Minibinder substitutions against an SCP domain-containing protein

The target is an SCP domain-containing protein.

Target sequence: MTSRFSACVLAVLHFCCSSDSYEPPTLPDVGDPKFIEECVRTHNRFRSEVNPAASNMLYMSWDPDLATTAKAWAKKCLFKHNTYLKEPGQAHPKFTSVGENLWTGSISIFTVQGAITSWHDEVNAYNYATSNCRGACGHYTQIVWATSYKVGCAVHFCPSVAYSSITNAAHFICNYGPA

Starting binder sequence: LSRAERIADRVFELLSKGRLSRSELEELARLAKELDRELKKLYEETGNENYRMWRDFANTVRRGARGMIKNGIKEFQLTIYTPEGRQVYNIVEQ

In silico complex, binder last:
Amino acid sequence: MTSRFSACVLAVLHFCCSSDSYEPPTLPDVGDPKFIEECVRTHNRFRSEVNPAASNMLYMSWDPDLATTAKAWAKKCLFKHNTYLKEPGQAHPKFTSVGENLWTGSISIFTVQGAITSWHDEVNAYNYATSNCRGACGHYTQIVWATSYKVGCAVHFCPSVAYSSITNAAHFICNYGPA
Amino acid sequence: LSRAERIADRVFELLSKGRLSRSELEELARLAKELDRELKKLYEETGNENYRMWRDFANTVRRGARGMIKNGIKEFQLTIYTPEGRQVYNIVEQ
């Protein structure tokens, strides 16, 4: 049996003063224009803020096929990367390499901006953890990867999530092309 | 299961519950301290740097729980960074 302690971990504590995230949420559909706009805007904001600036940063736009892939995987309620991303034609009709970011948390605290920000914020931990926990820093890299120009995201309610202890979860996934 | 694993299982059970009584917050702080002690032994026995990282996790959990117990803080969030993604726990006193 694989020990929990065989995995690399970094934990960050935040003392919260606001409870906006406690409202019972209605999770958006992949076709919801507000959800789409929020995902795209938040990614492009972080891409524009990269330091030093990248002159070759492509604008990232929505891809419904990537969103469909994200939703299908989110429905499985597994805290692990989609196993079909490496198989040509399985994750996307055009991209042979598709990237992925996962976020799982209590549904009461889920927001699109919060989830994407949590991936971006590993840039702050990057300098402190790079020698010991490189895999944990790949989420920031995927958001700001200059040649990735398509994104599709989905969120699904999971009563429990396998490979995680979190219950009553918003399980949020973004897929990216090309990776 | 090792003693460290059993303690960790209960710690994550409390984190997942999220809405904790005062006695559960005190249990969480106590278990986090205990977990750190067990992980120290494993680190000294093996040299495996993962145990040092998990000690940091345990001490971070303890700081969250003690912040609520001693300092009047009403909630904390704990974000766990793993290669697979983000797991976010929210703890409030019920």

All structures here are computed, and each outcome rests on a prediction for the interface rather than on a measured affinity.

Mutant 1. Phe76Tyr is predicted to impair binding relative to the starting design. Phe76, in the binder's first strand, rests against target Leu13 and Phe15. The mutant cannot be placed reliably on the target, so its contacts are unknown. The added hydroxyl may be hard to accommodate between these nonpolar side chains. The starting design remains the running best.

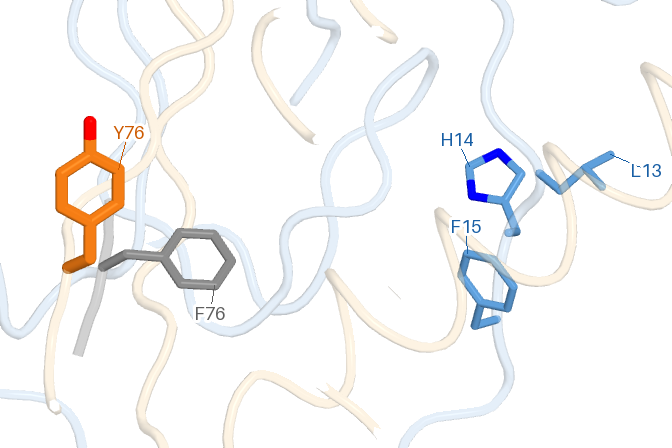
Phe76Tyr beside target Leu13, His14 and Phe15, with the old side chain gray, the new one orange and target residues blue. These views use one predicted model apiece and draw its polar contacts as dashes; the text counts only contacts that most of the models share.

Mutant 2. With Ile80Gly, the binder is predicted to bind far worse, and its position on the target becomes uncertain. Ile80, also in the first strand, only grazes target Val9 and Leu10, so its contacts do not explain the size of the loss. However, binder Thr79 and Tyr81 pair their backbones with target Val12 and Leu10, and a flexible glycine between them could loosen the strand. The substitution is dropped.

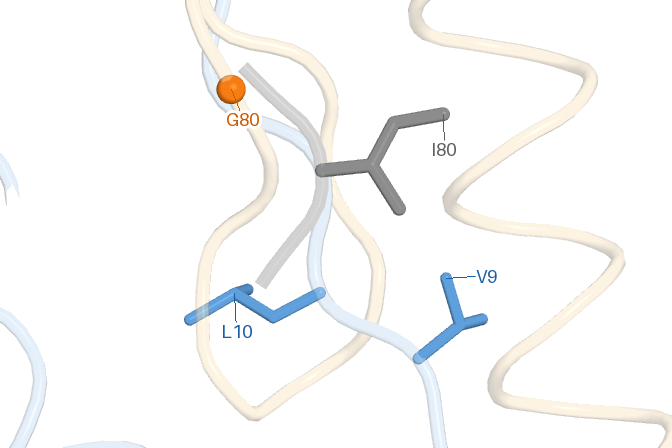
Ile80Gly near target Val9 and Leu10, with the mutant superimposed on the earlier design's pose.

Mutant 3. Glu84Ser and Val88Asn together are predicted to impair binding severely. Glu84, in the loop between the binder's strands, touches target Phe79 and hydrogen-bonds through its backbone to His81. Val88, in the second strand, lies against target Trp103 and Ile109 and pairs its backbone with Thr104. No dependable model of the complex emerges. Asparagine is polar and less suited to a strand than valine, which could matter, but the two effects cannot be separated. Neither substitution is kept.

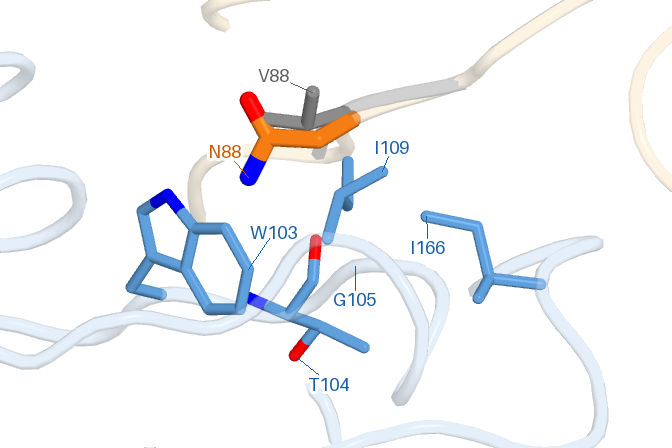
Val88Asn near target Trp103, Thr104 and Ile109, with the mutant superimposed on the earlier design's pose.

Mutant 4. Combining Glu75Arg with Gln87Gly gives a design predicted to bind far worse. Glu75, in the first strand, touches target Cys16. Gln87, in the second, contacts target Phe79 and Ile166 and hydrogen-bonds to Ser164. How this mutant would sit on the target is unresolved. The charge reversal, the loss of the glutamine side chain or the extra flexibility of glycine could each contribute. The running best is still the starting design.

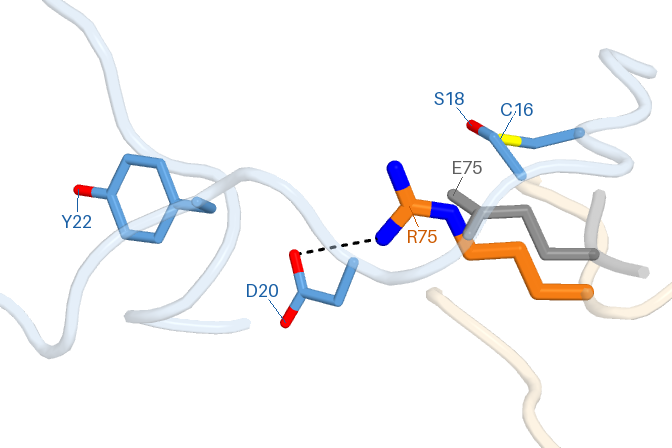
Glu75Arg with target Cys16, Ser18, Asp20 and Tyr22.

Mutant 5. Glu5Asp with Ile73Val leaves predicted binding about the same. In the first helix, Asp5 keeps the glutamate's hydrogen bond to target Ser3 and its contact with Phe5. In the loop before the first strand, Val73 meets target Phe15 as isoleucine does. Both side chains are shorter but chemically similar, which probably accounts for the tolerance. The pair is not carried forward.

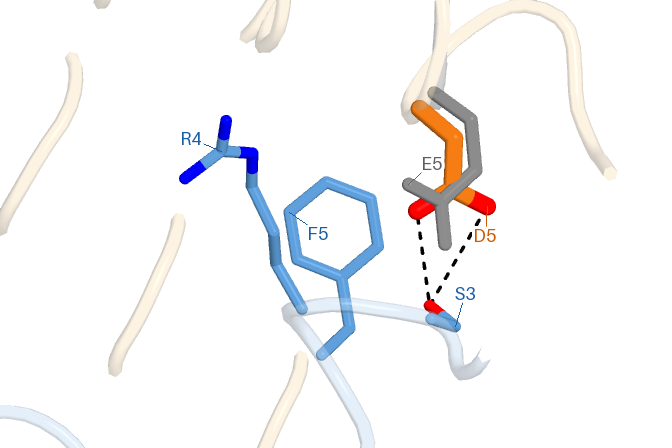
Glu5Asp next to target Ser3, Arg4 and Phe5.

Mutant 6. Arg86His is predicted to improve binding. Arg86, in the second strand, sits among target Trp103, Ser118, Trp119 and His139, with a salt bridge to Glu122 and hydrogen bonds to His139 and the Ser118 backbone. Histidine gives up the salt bridge, the His139 hydrogen bond and the Trp103 contact. It keeps the backbone pairing with target Leu102 and Thr104 and the bond to the Ser118 backbone, and it hydrogen-bonds to the Ser118 and Glu122 side chains. A compact polar ring may fit this partly aromatic site more easily than a long charged chain. Elsewhere, binder Glu75 gains a hydrogen bond to the target Ser18 backbone, and binder Tyr89 reaches target Ser165. This mutant becomes the running best.

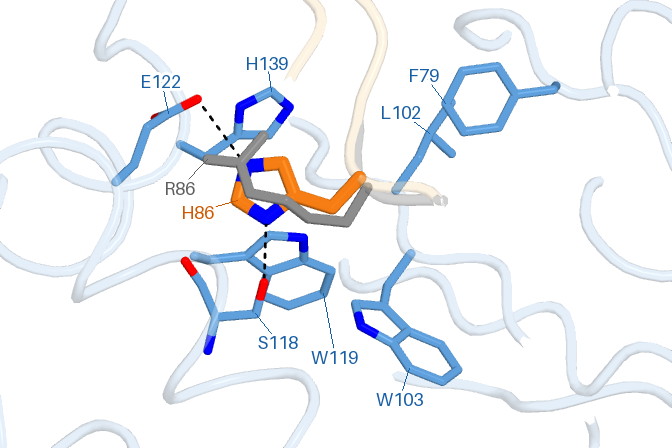
Arg86His among target Trp103, Ser118, Trp119, Glu122 and His139.

Mutant 7. Glu75Leu makes no appreciable difference to predicted binding. In the running best, Glu75 hydrogen-bonds to the side chain and backbone of target Ser18, whereas leucine leans on target Cys16. Either the exchange is roughly even or this end of the strand contributes little. Glu75 is retained.

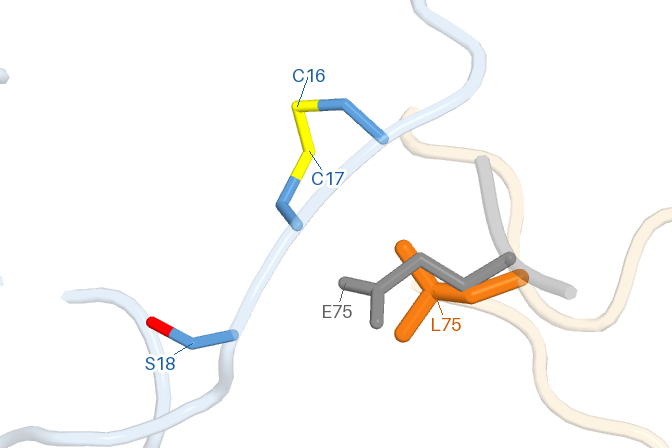
Glu75Leu alongside target Cys16, Cys17 and Ser18.

Mutant 8. The Ser16Glu mutant is predicted to bind worse. Ser16, in the first helix, hydrogen-bonds to target Thr167 and to the backbone of Ser165. Glutamate still touches Thr167 but makes neither bond. A short hydroxyl side chain seems to suit this close approach to the target loop, particularly as glutamate cannot normally donate a hydrogen bond. Serine stays.

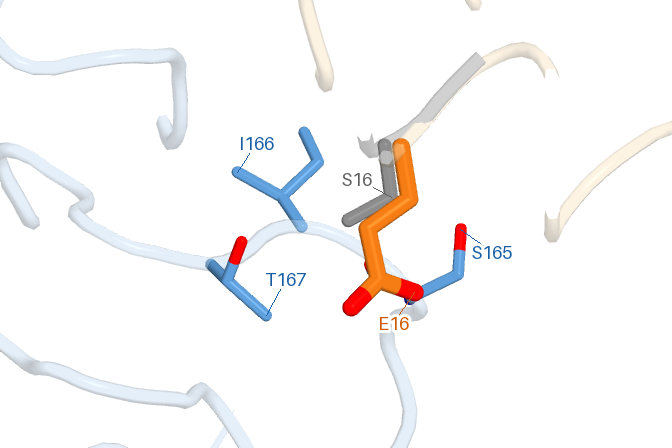
Ser16Glu facing target Ser165, Ile166 and Thr167.

Mutant 9. Tyr89Leu is predicted to impair binding. From the second strand, Tyr89 covers target Ser165 and Ile166, while leucine reaches only Ile166. The broad aromatic ring probably covers this loop better than the smaller branched side chain. The running best is unchanged.

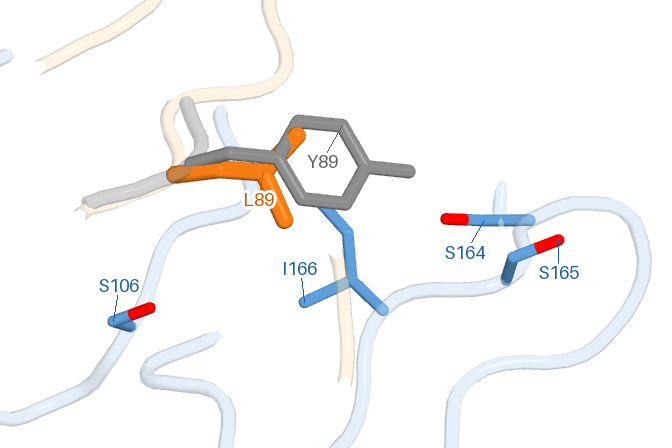
Tyr89Leu near target Ser164, Ser165 and Ile166.

Mutant 10. With Gly67Arg and Gln77Ser, the design is predicted to bind better. Gly67, in the third helix, has no lasting contact with the target, whereas arginine reaches target Phe15. In the first strand, Ser77 keeps the backbone pairing with target His14 but loses the glutamine's contacts with Cys16 and Ile109. Binder Arg63 and Leu78 also come to rest on target Leu13. Fuller coverage of Leu13 and Phe15 may explain the gain, and arginine favors a helix more than glycine does, but neither substitution is tested alone. Both join the running best.

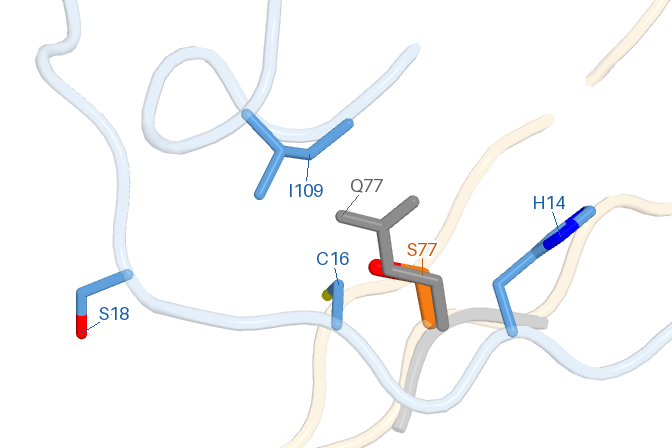
Gln77Ser with target His14, Cys16, Ser18 and Ile109.

Mutant 11. Glu84Leu is predicted to improve binding. In the running best, the loop residue Glu84 touches target Phe79, Lys80 and His81 and hydrogen-bonds to His81. Leucine keeps only the Phe79 contact. Elsewhere, binder Leu35 meets target Phe5, and binder Asn90 hydrogen-bonds to target Ser108. A nonpolar side chain may be a better neighbor for the Phe79 ring, although the local contacts alone do not account for the gain. The running best now includes Leu84.

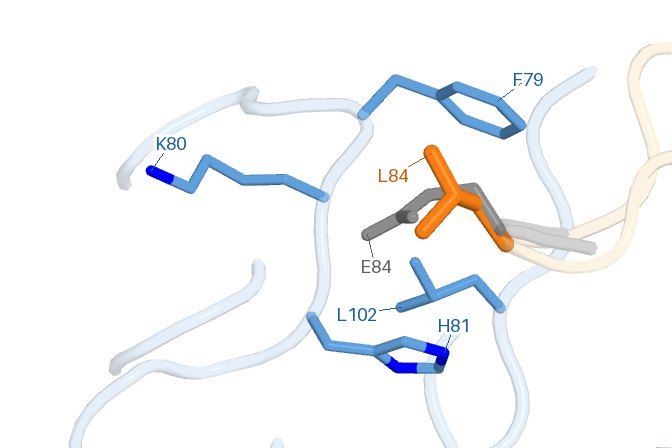
Glu84Leu beside target Phe79, Lys80, His81 and Leu102.

Mutant 12. Predicted binding is essentially unchanged by Ile80Met. Methionine touches target Val9, as isoleucine does in the running best. Given the result with glycine, this position appears to need a substantial side chain, perhaps to support the strand, without demanding a particular shape. Ile80 is kept.

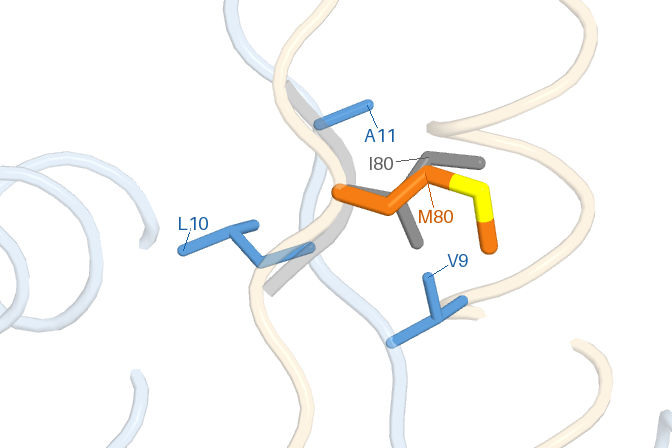
Ile80Met near target Val9, Leu10 and Ala11.

Mutant 13. His86Phe is predicted to impair binding sharply. Phenylalanine preserves the backbone pairing with target Leu102 and Thr104 and adds contacts with Trp103 and His139, but it loses the hydrogen bonds to Ser118 and Glu122. Both arginine and histidine offer these target residues a polar partner, so the likely cost is covering polar groups with a ring that cannot bond to them. His86 remains.

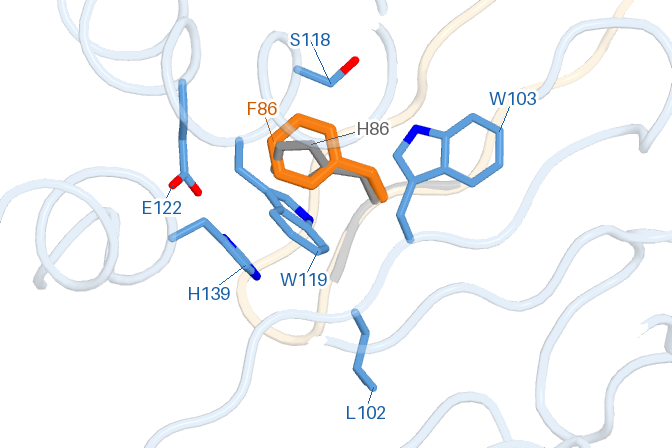
His86Phe among target Trp103, Ser118, Trp119, Glu122 and His139.

Mutant 14. The binder carrying Gln87Arg is predicted to bind far worse. Gln87 touches target Phe79 and hydrogen-bonds to Ser164. Arginine still touches Phe79 but bonds to the Ser164 backbone instead. Hydrogen bonds from binder Thr79 to target His14 and from binder Asn90 to target Ser108 disappear, although a few contacts form elsewhere. These shifts only partly explain so large a loss, and the extra length or charge may be a poor fit. The substitution is discarded.

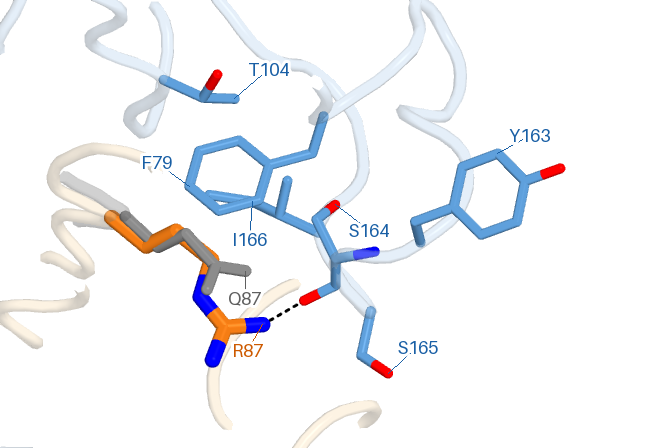
Gln87Arg with target Phe79, Thr104, Ser164 and Ile166.

Mutant 15. Leu39Asn has little effect on predicted binding. In the second helix, both leucine and asparagine touch target Phe5. Several other binder residues surround that ring, which may be why a polar replacement is tolerated. Leu39 is retained.

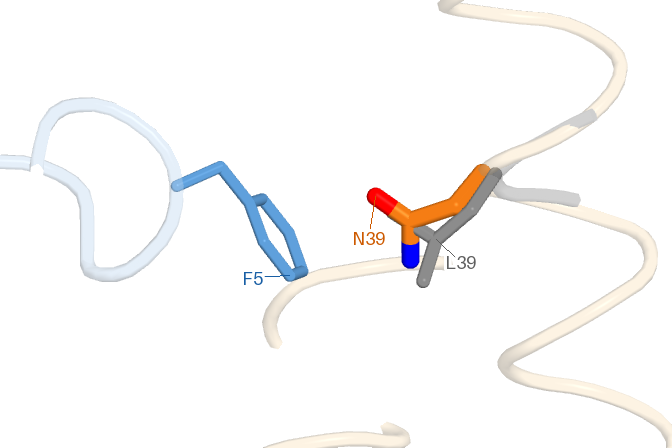
Leu39Asn against target Phe5.

The overall best is mutant 11, which carries Gly67Arg, Gln77Ser, Glu84Leu and Arg86His. Its interface is modelled with confidence, and it is predicted to bind far better than the starting design.

Final binder sequence: LSRAERIADRVFELLSKGRLSRSELEELARLAKELDRELKKLYEETGNENYRMWRDFANTVRRGARRMIKNGIKEFSLTIYTPLGHQVYNIVEQ

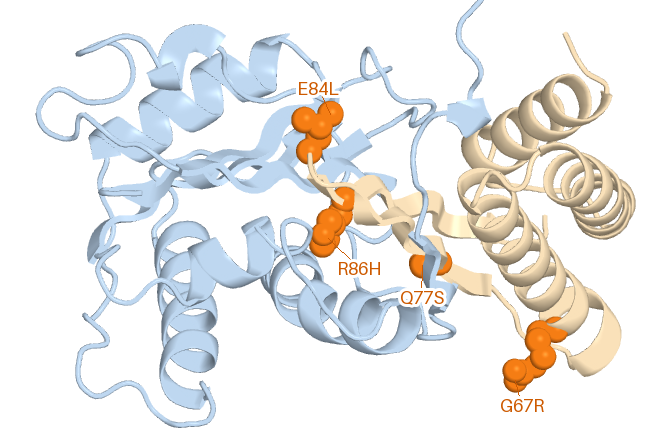
The final complex, with the target pale blue, the binder pale orange and side chains that differ from the start shown as orange spheres.

Against this target, the predictions favor a binder with two well-supported strands, one pairing with target Leu10, Val12 and His14 and the other with target Leu102, Thr104 and Ser106. The helices enclose target Phe5, mainly through nonpolar groups such as binder Ala8, Tyr51 and Trp54. Target Leu13 and Phe15 are covered by binder Phe76, joined by Arg63 and Arg67, the last introduced together with Ser77.

At binder position 86, the predictions favor a compact side chain that hydrogen-bonds to target Ser118 and Glu122, with histidine the best of those tried. They also favor leucine at 84 beside target Phe79, glutamine at 87 near target Ser164, and both serine at 16 and tyrosine at 89 against the target's Ser165 loop. Binder positions 5, 39, 73 and 75 allow some latitude, and 80 accepts methionine.

The predictions argue most strongly against glycine at binder position 80, phenylalanine at 86 and arginine at 87, and also against tyrosine at 76, glutamate at 16 and leucine at 89. Ser84 with Asn88, and Arg75 with Gly87, are strongly disfavored as pairs, though their individual effects are unknown.